# Reading a Binding Site Swap by Swap: An Antibody Fv Against a DUF4911 Protein

The target is a DUF4911 domain-containing protein from unclassified Bdellovibrionales, a group of bacteria. "DUF" marks a domain of unknown function, and the sequence here may be one domain of a longer protein.

Target sequence: MVSAIKKIIRVRKEDSAYVYFILESYEGITSYSTLDHRSGALYRDLELSIPPDFLSETEALLERLGDLVHELPAGAGDSAASGSG

The binder is an antibody Fv, a heavy chain (HC) paired with a light chain (LC). Residues are numbered sequentially along each chain, not by an antibody scheme.

Starting binder, HC then LC: VH: EVQLVESGAEVKKPGASVKVSCKASGYDFTSRKMHWVRQAPGQRLEWMGWIVPYDGETKYSQKFQDRVTITRDTSASTAYMELSSLRSEDTAIYYCARKSIYYDFENPEDFFKFQEYWGQGTLVTVSS VL: QSALTQPASVSGSPGQSITISCTGTSSDVGYLDLVSWFQQHPGKAPKLMLYDVSRRPSGVSSRFSGSKSGNTASLTISGLQAEDEADYYCSSRRFSKPTVFGGGTKLTVL

Predicted complex (target, then binder):
């Protein structure tokens, strides 16, 4: 069994609902959890869990969102994921 | 209309630094990454790095990471690229560029639409 | 950074079709369908002609088309016109990775 690949992405607060909507439309290839953020933060961080077989498709989606999102180093989030699908 | 206007041409000596500006208009400057790409005479385009204007996060090409610094001033809607320790091979045209992505939820077969916008280019000449 | 391989030059007569190739590896061109093509006239910034292998941005003529097979992408220009004379560059994108550009192809319209 191969573990899911984790990526942390950041999105501007104003774009977050839009990005959540797009990611939920692609729930068959990746899942995400919202991470906690500081009060008043201008951004939202997400942890993606990507099955290895869908890595290339997920990276294509992320690149097309790339003008709205960027990747952070692993462990960049400050708290446990809140969970969503 | 989206426009990216770069600072004027520069002539520099080896060992100096250059800082090129890119003023954006026609969109929310904080909403998109700004990329820097250069092109030496007769050579291919080389990606140098990007900045995320709302949080200042950067990513640099491994080739340039020791000499390039990309910054921004959100109040002036302006990105900057500074290249230090200049050499003659740094003579090139330096471009800023941004992607524009448009999502068409009514057309799932052609959902993502792209445009790119480029500055006019800044010639930096490095000579003794 | 690796470069994508393009022919140095191609030529054609007005009204003909020409094809420019862009060969990379399984880690770039062969990895995803995120190949773009740029047209550059002398002294001008590059202009995006195709993205995601075959998609045209708004305002780009349908004479420009693209395809990919394995590690090679192709740009085809049909109904060749004098103003098509320019340099053409391919690129390959991958999330959180540097963009890789081709070495460029000079198109001459005879």
């Amino acid at each position: 069994m191969v573990s899911a690949i984790k990526k942390i992405i950041r999105v501007r607060k104003e774009d977050s609902a839009y990005v959540y909507f797009i990611l939920e439309s692609y729930e068959g290839i990746t899942s995400y959890s919202t991470l906690d953020h500081r009060s008043g933060a201008l951004y939202r961080d997400l942890e993606l869990s990507i099955p290895p077989d869908f890595l290339s498709e997920t990276e294509a989606l992320l690149e097309r969102l790339g003008d709205l999102v960027h990747e952070l180093p692993a462990g960049a989030g400050d708290s446990a994921a809140s969970g969503s699908g | 209309e989206v426009q990216l206007v770069e600072s004027g041409a520069e002539v520099k000596k080896p060992g100096a630094s250059v800082k090129v500006s890119c003023k954006a208009s026609g969109y929310d400057f904080t909403s998109r990454k700004m990329h820097w790409v250069r092109q030496a005479p007769g050579q291919r385009l080389e990606w140098m790095g990007w900045i995320v204007p709302y949080d200042g996060e950067t990513k640099y090409s491994q080739k340039f990471q020791d000499r390039v610094t990309i910054t921004r001033d959100t109040s002036a809607s302006t990105a900057y690229m500074e290249l230090s320790s200049l050499r003659s091979e740094d003579t090139a045209i330096y471009y800023c560029a941004r992607k524009s992505i448009y999502y068409d939820f009514e057309n799932p077969e052609d959902f993502f639409k792209f445009q790119e916008y480029w500055g006019q280019g800044t010639l930096v000449t490095v000579s003794s | 950074q690796s470069a994508l391989t393009q022919p140095a030059s191609v030529s054609g007569s007005p009204g003909q079709s020409i094809t420019i190739s862009c060969t990379g590896t399984s880690s770039d061109v062969g990895y995803l369908d995120l190949v773009s093509w740029f047209q550059q006239h002398p002294g001008k910034a590059p202009k995006l002609m195709l993205y995601d292998v075959s998609r045209r941005p708004s305002g780009v003529s349908s004479r420009f088309s693209g395809s990919k097979s394995g590690n090679t992408a192709s740009l085809t220009i049909s109904g060749l016109q004098a103003e098509d004379e320019a340099d053409y560059y391919c690129s390959s994108r991958r999330f959180s990775k540097p963009t890789v550009f081709g070495g460029g192809t000079k198109l001459t319209v005879l």

Every structure and binding outcome below was computed by models; none of it was measured in a laboratory.

## The site on the target

The binding site combines two helices, a strand and a loop. The first helix offers Y18, F21 and I22, with the acids E14 and D15 at its start. The second carries E59, E63 and R64 among smaller and greasier residues such as A60 and L62. The strand contributes two positive charges, R10 and R12, and the loop from G66 to L72 adds D67, L68, V69, H70 and E71.

In the starting model, HC CDR-H1 and CDR-H2 covered the strand and H70, CDR-H3 reached both helices, and the light chain lay along the second helix. Each mutant below was compared with the parent sequence, meaning the best design up to that point.

## The charged strand and the second helix

The first mutant combined HC Y54→E + K99→N. Y54 packed against the target's R10 and R12 and hydrogen-bonded to the backbone of R12, while K99 formed a salt bridge with E63. With both swaps made, predicted binding went down by a wide margin. The model gave no reliable placement for either new side chain, so there were no contacts to interpret. Losing K99's positive charge opposite E63 may have contributed, but the pair was not separated. The parent sequence stayed in place.

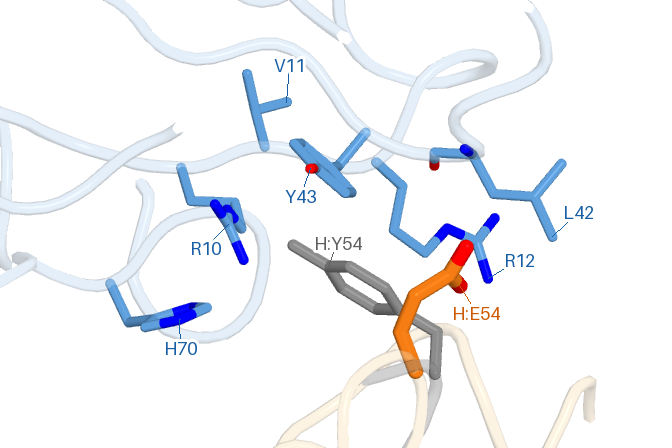
Close-up of HC Y54→E by target residues R10, R12, Y43 and H70, with the old side chain in gray, the new one in orange and the target's residues in blue. Each close-up shows one of several predicted models, with close polar atoms joined by dashes; some don't hold up in repeat predictions, and the text doesn't count them.

Next came LC F95→Y. F95 was a hub of the light chain's contact, lying against I9, E59, L62, E63, V69 and E71. Once the swap was made, the binder was predicted to grip the target about as tightly as the parent sequence did, so the parent was kept. Y95 still packed against E59, L62 and E71, reached K7, and gained a hydrogen bond to E71. Salt bridges from HC K99 and LC R94 dropped out of the model. Tyrosine probably served because it kept the aromatic ring.

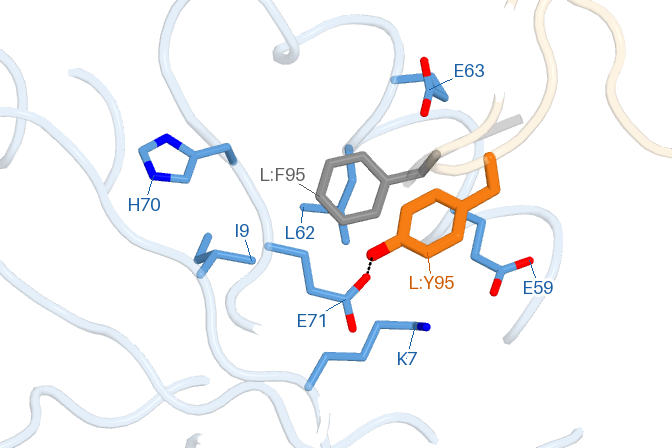
Close-up of LC F95→Y among target residues K7, E59, L62 and E71.

The same position was then given a charge, with LC F95→E replacing the same broad aromatic contact. Predicted binding to the target after this swap was reduced, and heavily. No dependable pose emerged for E95. The likely problem is a negative charge placed among the target's E59, E63 and E71, where the ring had been. The parent sequence kept F95.

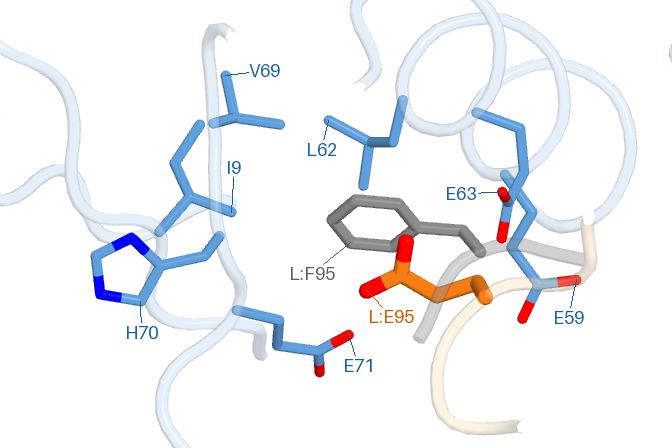
Close-up of LC F95→E among target residues E59, L62, E63 and E71.

## CDR-H3 on the first helix, CDR-H1 on the strand

HC Y103→K changed a CDR-H3 residue that packed against Y18, I22 and L68. The predicted verdict was unchanged binding, and the parent sequence stood. K103 kept only a faint contact with Y18. The contacts do not explain why so much lost packing cost so little, though Y103 may have contributed less than its contacts implied.

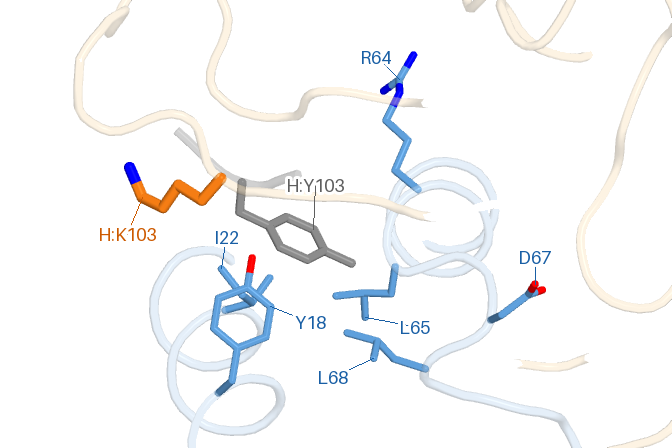
Close-up of HC Y103→K near target residues Y18, I22 and L68.

The following mutant joined HC F114→Y + LC F95→Y. F114 had no steady contact with the target, and F95 made the contacts already described. With this pair in the binder, predicted binding stayed about where it was, and neither swap was carried forward. Y114 still made no steady contact, while Y95 again hydrogen-bonded to E71. HC D55 lost its salt bridge with R10, and HC Y54 lost its packing there. As before, the retained ring at position 95 probably helped.

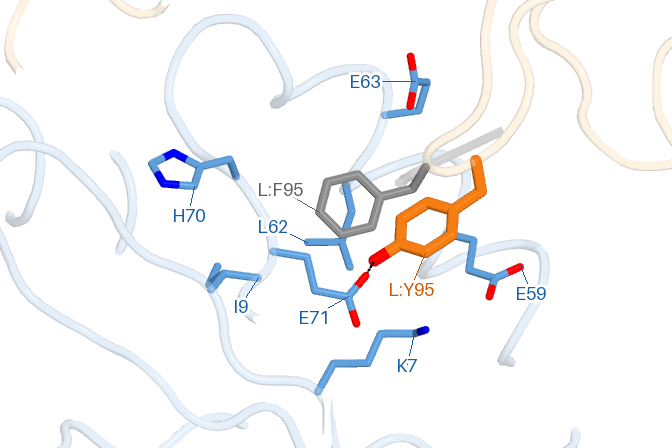
Close-up of LC F95→Y among target residues K7, E59, L62 and E71.

HC T30→I + V52→I followed. T30 hydrogen-bonded to R12, and V52 sat against H70. Once both were made, the binder was predicted to grip the target far more loosely than the parent sequence did, so both were dropped. Neither isoleucine could be placed with confidence. I30 has no polar side-chain group to hydrogen-bond with R12, which may be part of the story, but nothing here divides the blame.

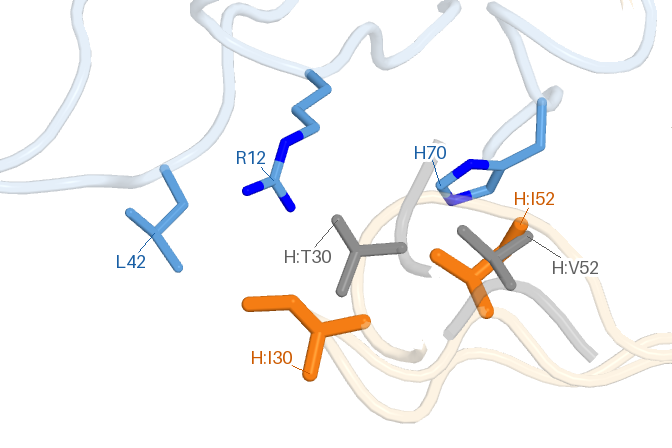
Close-up of HC T30→I and V52→I near target residues R12, L42 and H70.

HC Y103→P + F105→P put two prolines into CDR-H3. Y103 packed against Y18, I22 and L68, and F105 against F21. Predicted binding after the pair was unchanged, tentatively, and the parent sequence remained. P103 only grazed Y18 and P105 had no steady contact, while HC I101 picked up packing on L68. That new contact may have offset a little of the loss, but the contacts do not fully account for the result.

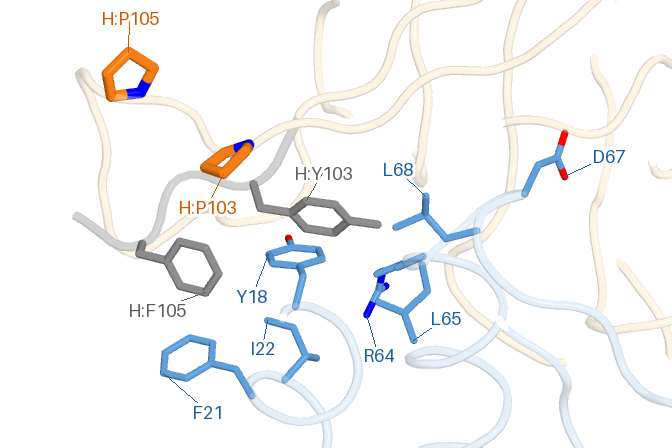
Close-up of HC Y103→P and F105→P near target residues Y18, F21, I22 and L68.

HC T30→S + I101→R came next. T30 hydrogen-bonded to R12, and I101 packed against R64. The predicted verdict on the pair was unchanged binding, so neither swap was kept. S30 preserved the hydrogen bond to R12, as expected of a residue that shares threonine's hydroxyl. R101 hydrogen-bonded to the backbone of R64 and lay against R64, L65 and G66.

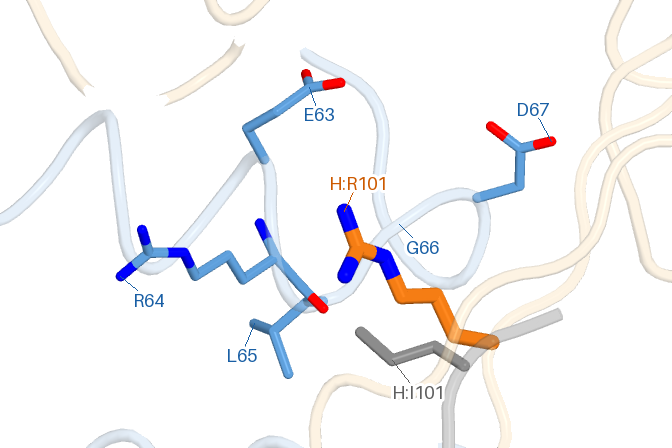
Close-up of HC I101→R near target residues R64, L65 and G66.

## Position 99 and its surroundings

HC K99→R exchanged one positive side chain for another at the salt bridge with E63. With this swap made, predicted binding went up, clearly though not dramatically. R99 became part of the parent sequence for later mutants. The salt bridge with E63 was still there, and no other contact changes stood out, so the contacts do not explain the gain. Arginine's larger charged group may simply suit this acidic patch better.

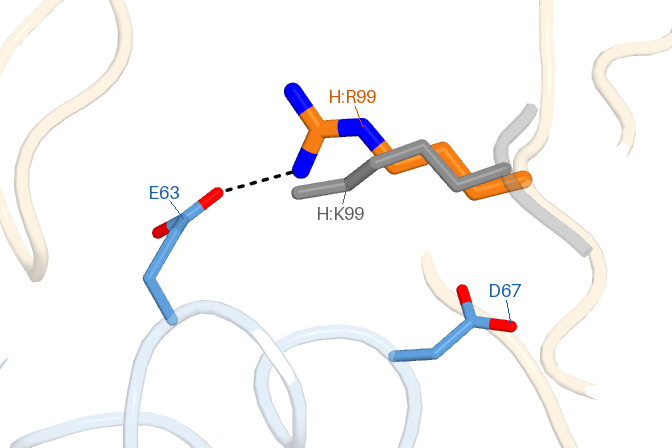
Close-up of HC K99→R near target residues E63 and D67.

HC R32→Y + LC R93→G altered two arginines at once. R32 packed against D67, and R93 both packed against E63 and formed a salt bridge with it. Once they were changed, the binder was predicted to hold the target much more loosely than the parent sequence did, and the parent was retained. Y32 moved to R12, G93 hardly met E63, and the R99 salt bridge with E63 disappeared. Removing two positive charges from an acid-rich site probably hurt, although the two losses cannot be weighed separately.

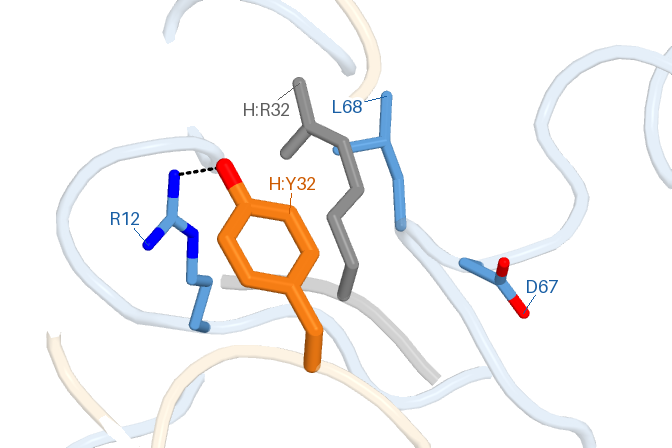
Close-up of HC R32→Y near target residues R12, D67 and L68.

HC R99→H then revisited the salt bridge with E63. Predicted binding to the target after the swap was reduced, a plain loss, so R99 stayed. H99 hydrogen-bonded to D67 and packed against it, but no longer paired with E63. Histidine is mostly uncharged at neutral pH, which probably made it a weaker partner for this acidic patch.

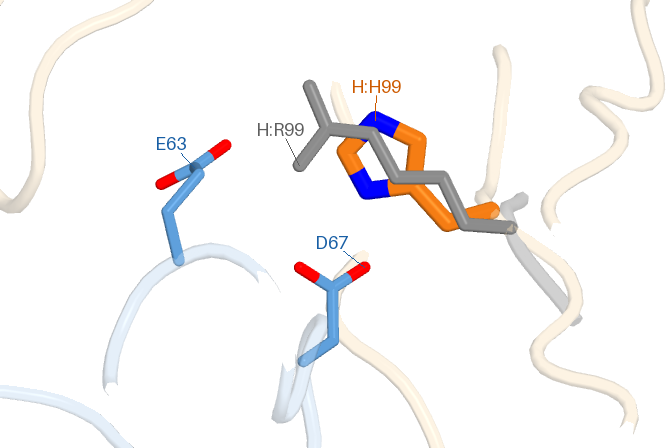
Close-up of HC R99→H near target residues E63 and D67.

HC V52→Q replaced a small hydrophobic residue that packed against H70. The predicted verdict was reduced binding, again a plain loss, and V52 was kept. Q52 made only marginal contact with D67, L68 and H70. Nearby, K33 lost its packing on H70, and D55 lost its salt bridge with R10. A polar side chain was probably a poor substitute for valine's hydrophobic contact.

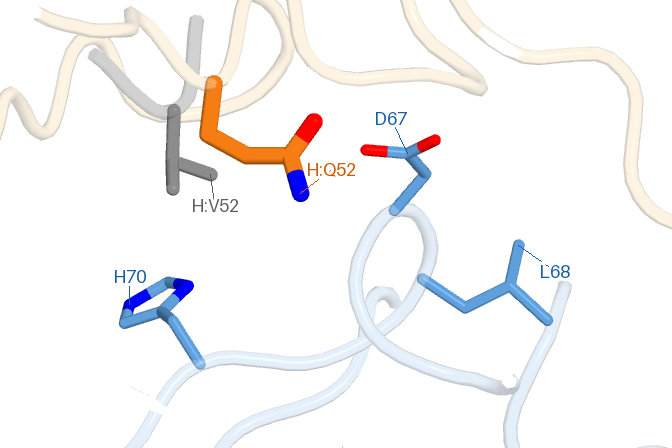
Close-up of HC V52→Q near target residues D67, L68 and H70.

## CDR-L1 along the second helix

LC L32→Y + D33→E moved the work to CDR-L1. L32 packed against S56 and A60, and D33 was only marginally in contact with R64. With both swaps in the binder, predicted binding held steady, and the parent sequence was left alone. Y32 hydrogen-bonded to E59, while E33 stayed as marginal as D33 had been. One plausible reading is that the new polar contact made up for the lost packing.

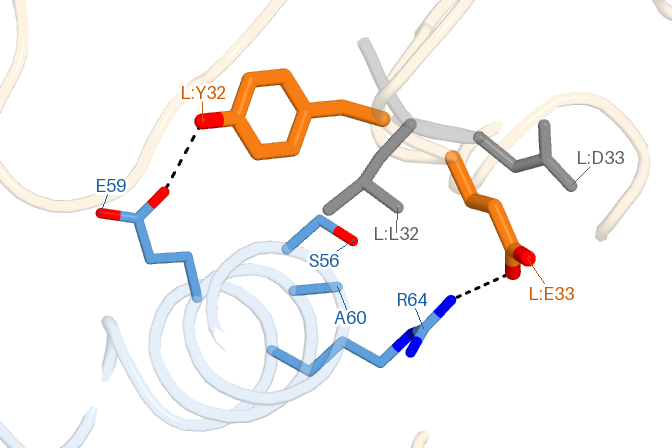
Close-up of LC L32→Y and D33→E near target residues S56, E59, A60 and R64.

LC G30→R put a long, charged side chain where glycine had no steady contact. Once it was in place, the binder was predicted to grip the target about as tightly as the parent sequence did, and G30 was retained. R30 hydrogen-bonded to S56 and packed against it, but LC Y31 lost its own packing there, and HC R99 lost its salt bridge with E63. Gains and losses may have cancelled out.

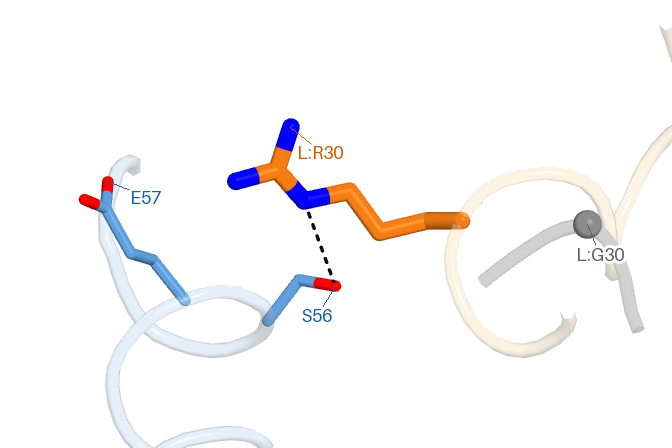
Close-up of LC G30→R near target residues S56 and E57, with the old binder laid onto the new pose.

LC L34→R changed a leucine that packed against E63 and R64. Predicted binding after the swap was unchanged, tentatively, and L34 stayed. R34 formed a salt bridge with E63 and hydrogen-bonded to the backbone of A60, but it also brought a positive charge close to R64. That attraction and repulsion may have balanced.

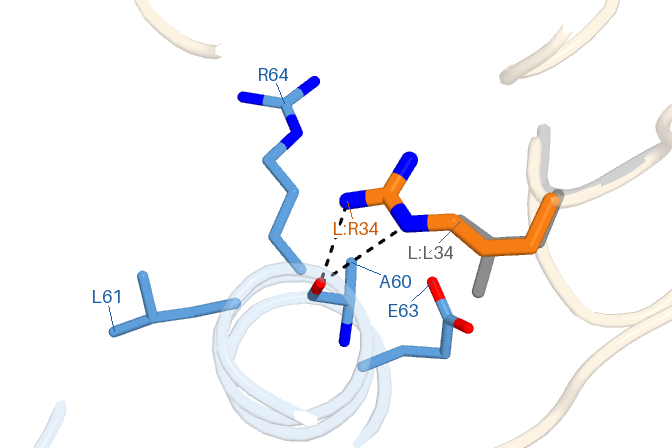
Close-up of LC L34→R near target residues A60, E63 and R64.

## H70, R64 and the edges of the heavy chain

HC E57→V + F112→G paired a CDR-H2 swap with one in CDR-H3. E57 packed against H70, and F112 against L61 and R64. The predicted verdict on the pair was improved binding, a plain gain, and both swaps joined R99 in the parent sequence. V57 still packed against H70, while G112 had little contact with R64. Elsewhere, HC R32 gained a salt bridge with D15, which may have helped. Which swap deserves the credit remains unknown.

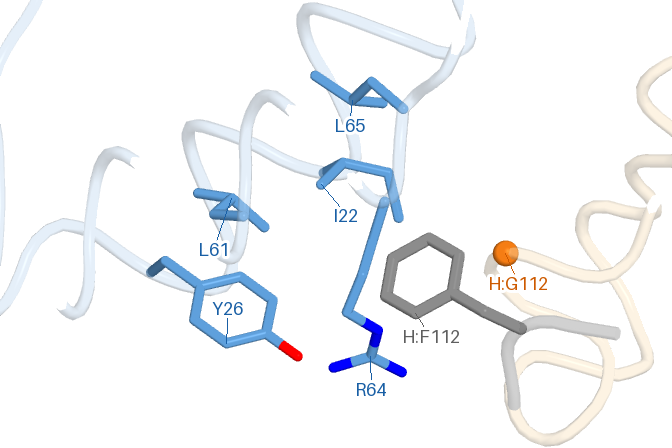
Close-up of HC F112→G near target residues I22, L61 and R64.

HC S31→W enlarged a CDR-H1 residue that packed against R12. With this swap made, predicted binding stayed level, so S31 was kept. W31 spread over R12, L42 and Y43, but K33 lost its hydrogen bond to the backbone of V69 and its packing on H70. The wider aromatic contact may only have paid for those losses.

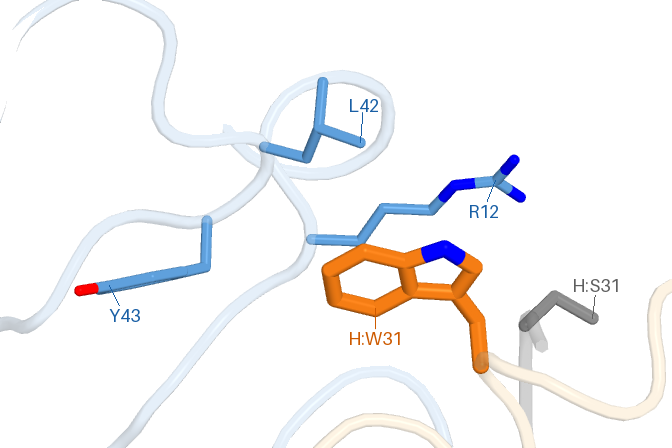
Close-up of HC S31→W near target residues R12, L42 and Y43.

HC P108→I + LC G30→R involved two residues without steady target contacts. Once both were made, the binder was predicted to hold on about as well as the parent sequence, and neither was adopted. I108 packed against F21 and I22, and R30 against S56. In exchange, HC Y54 lost its hydrogen bond to the backbone of R12, and LC Y31 lost its hydrogen bond to E59. These trades may explain the flat result.

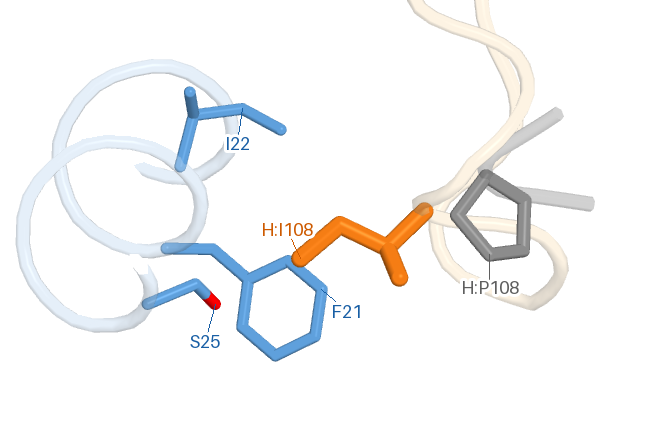
Close-up of HC P108→I near target residues F21 and I22.

## The assembled complex

The best design carried three swaps from the starting binder, all in the heavy chain: K99→R, E57→V and F112→G. Its predicted binding was far better than the start's, and the model of its interface was moderately confident.

Final binder, HC then LC: VH: EVQLVESGAEVKKPGASVKVSCKASGYDFTSRKMHWVRQAPGQRLEWMGWIVPYDGVTKYSQKFQDRVTITRDTSASTAYMELSSLRSEDTAIYYCARRSIYYDFENPEDFGKFQEYWGQGTLVTVSS VL: QSALTQPASVSGSPGQSITISCTGTSSDVGYLDLVSWFQQHPGKAPKLMLYDVSRRPSGVSSRFSGSKSGNTASLTISGLQAEDEADYYCSSRRFSKPTVFGGGTKLTVL

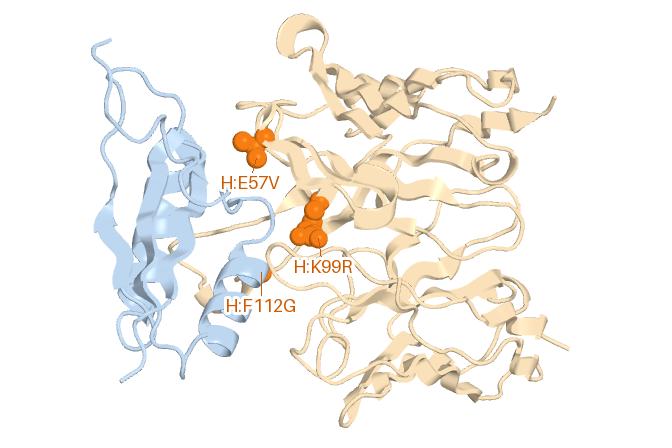
The whole final complex, with the target in pale blue, the binder in pale orange and the side chains that differ from the start as orange spheres.

## What this target wants from a binder

The predictions favor positive charge facing the second helix. At HC 99, arginine was favored over lysine, and histidine lost ground to arginine. In the final model, R99 formed salt bridges with E63 and D67, while LC R93 and R94 paired with E63 and E59. Keeping HC R32 and LC R93 looks prudent, though they were only tested together.

LC 95 favors an aromatic side chain. Phenylalanine and tyrosine were predicted to perform alike, while glutamate, surrounded by target acids, was strongly disfavored.

Against H70, HC 52 favors valine over glutamine. Isoleucine there was tried only alongside T30→I, so its own effect is unknown. At HC 30, serine kept threonine's hydrogen bond to R12, in a pair that held steady. HC Y54 and D55 cover R10 and R12 in the final model, but Y54 was changed only as part of a pair, and D55 never was.

Other positions looked forgiving. HC 103 tolerated lysine, and proline when paired with F105→P. LC 30 and 34 each accepted arginine without a predicted gain. New contacts at such sites often came with losses elsewhere, so a larger side chain is no guarantee of tighter predicted binding.

V57 and G112 are worth keeping together until they are tested apart. The main things to avoid are negative charge at LC 95, loss of positive charge at HC 99, and a polar replacement for HC V52.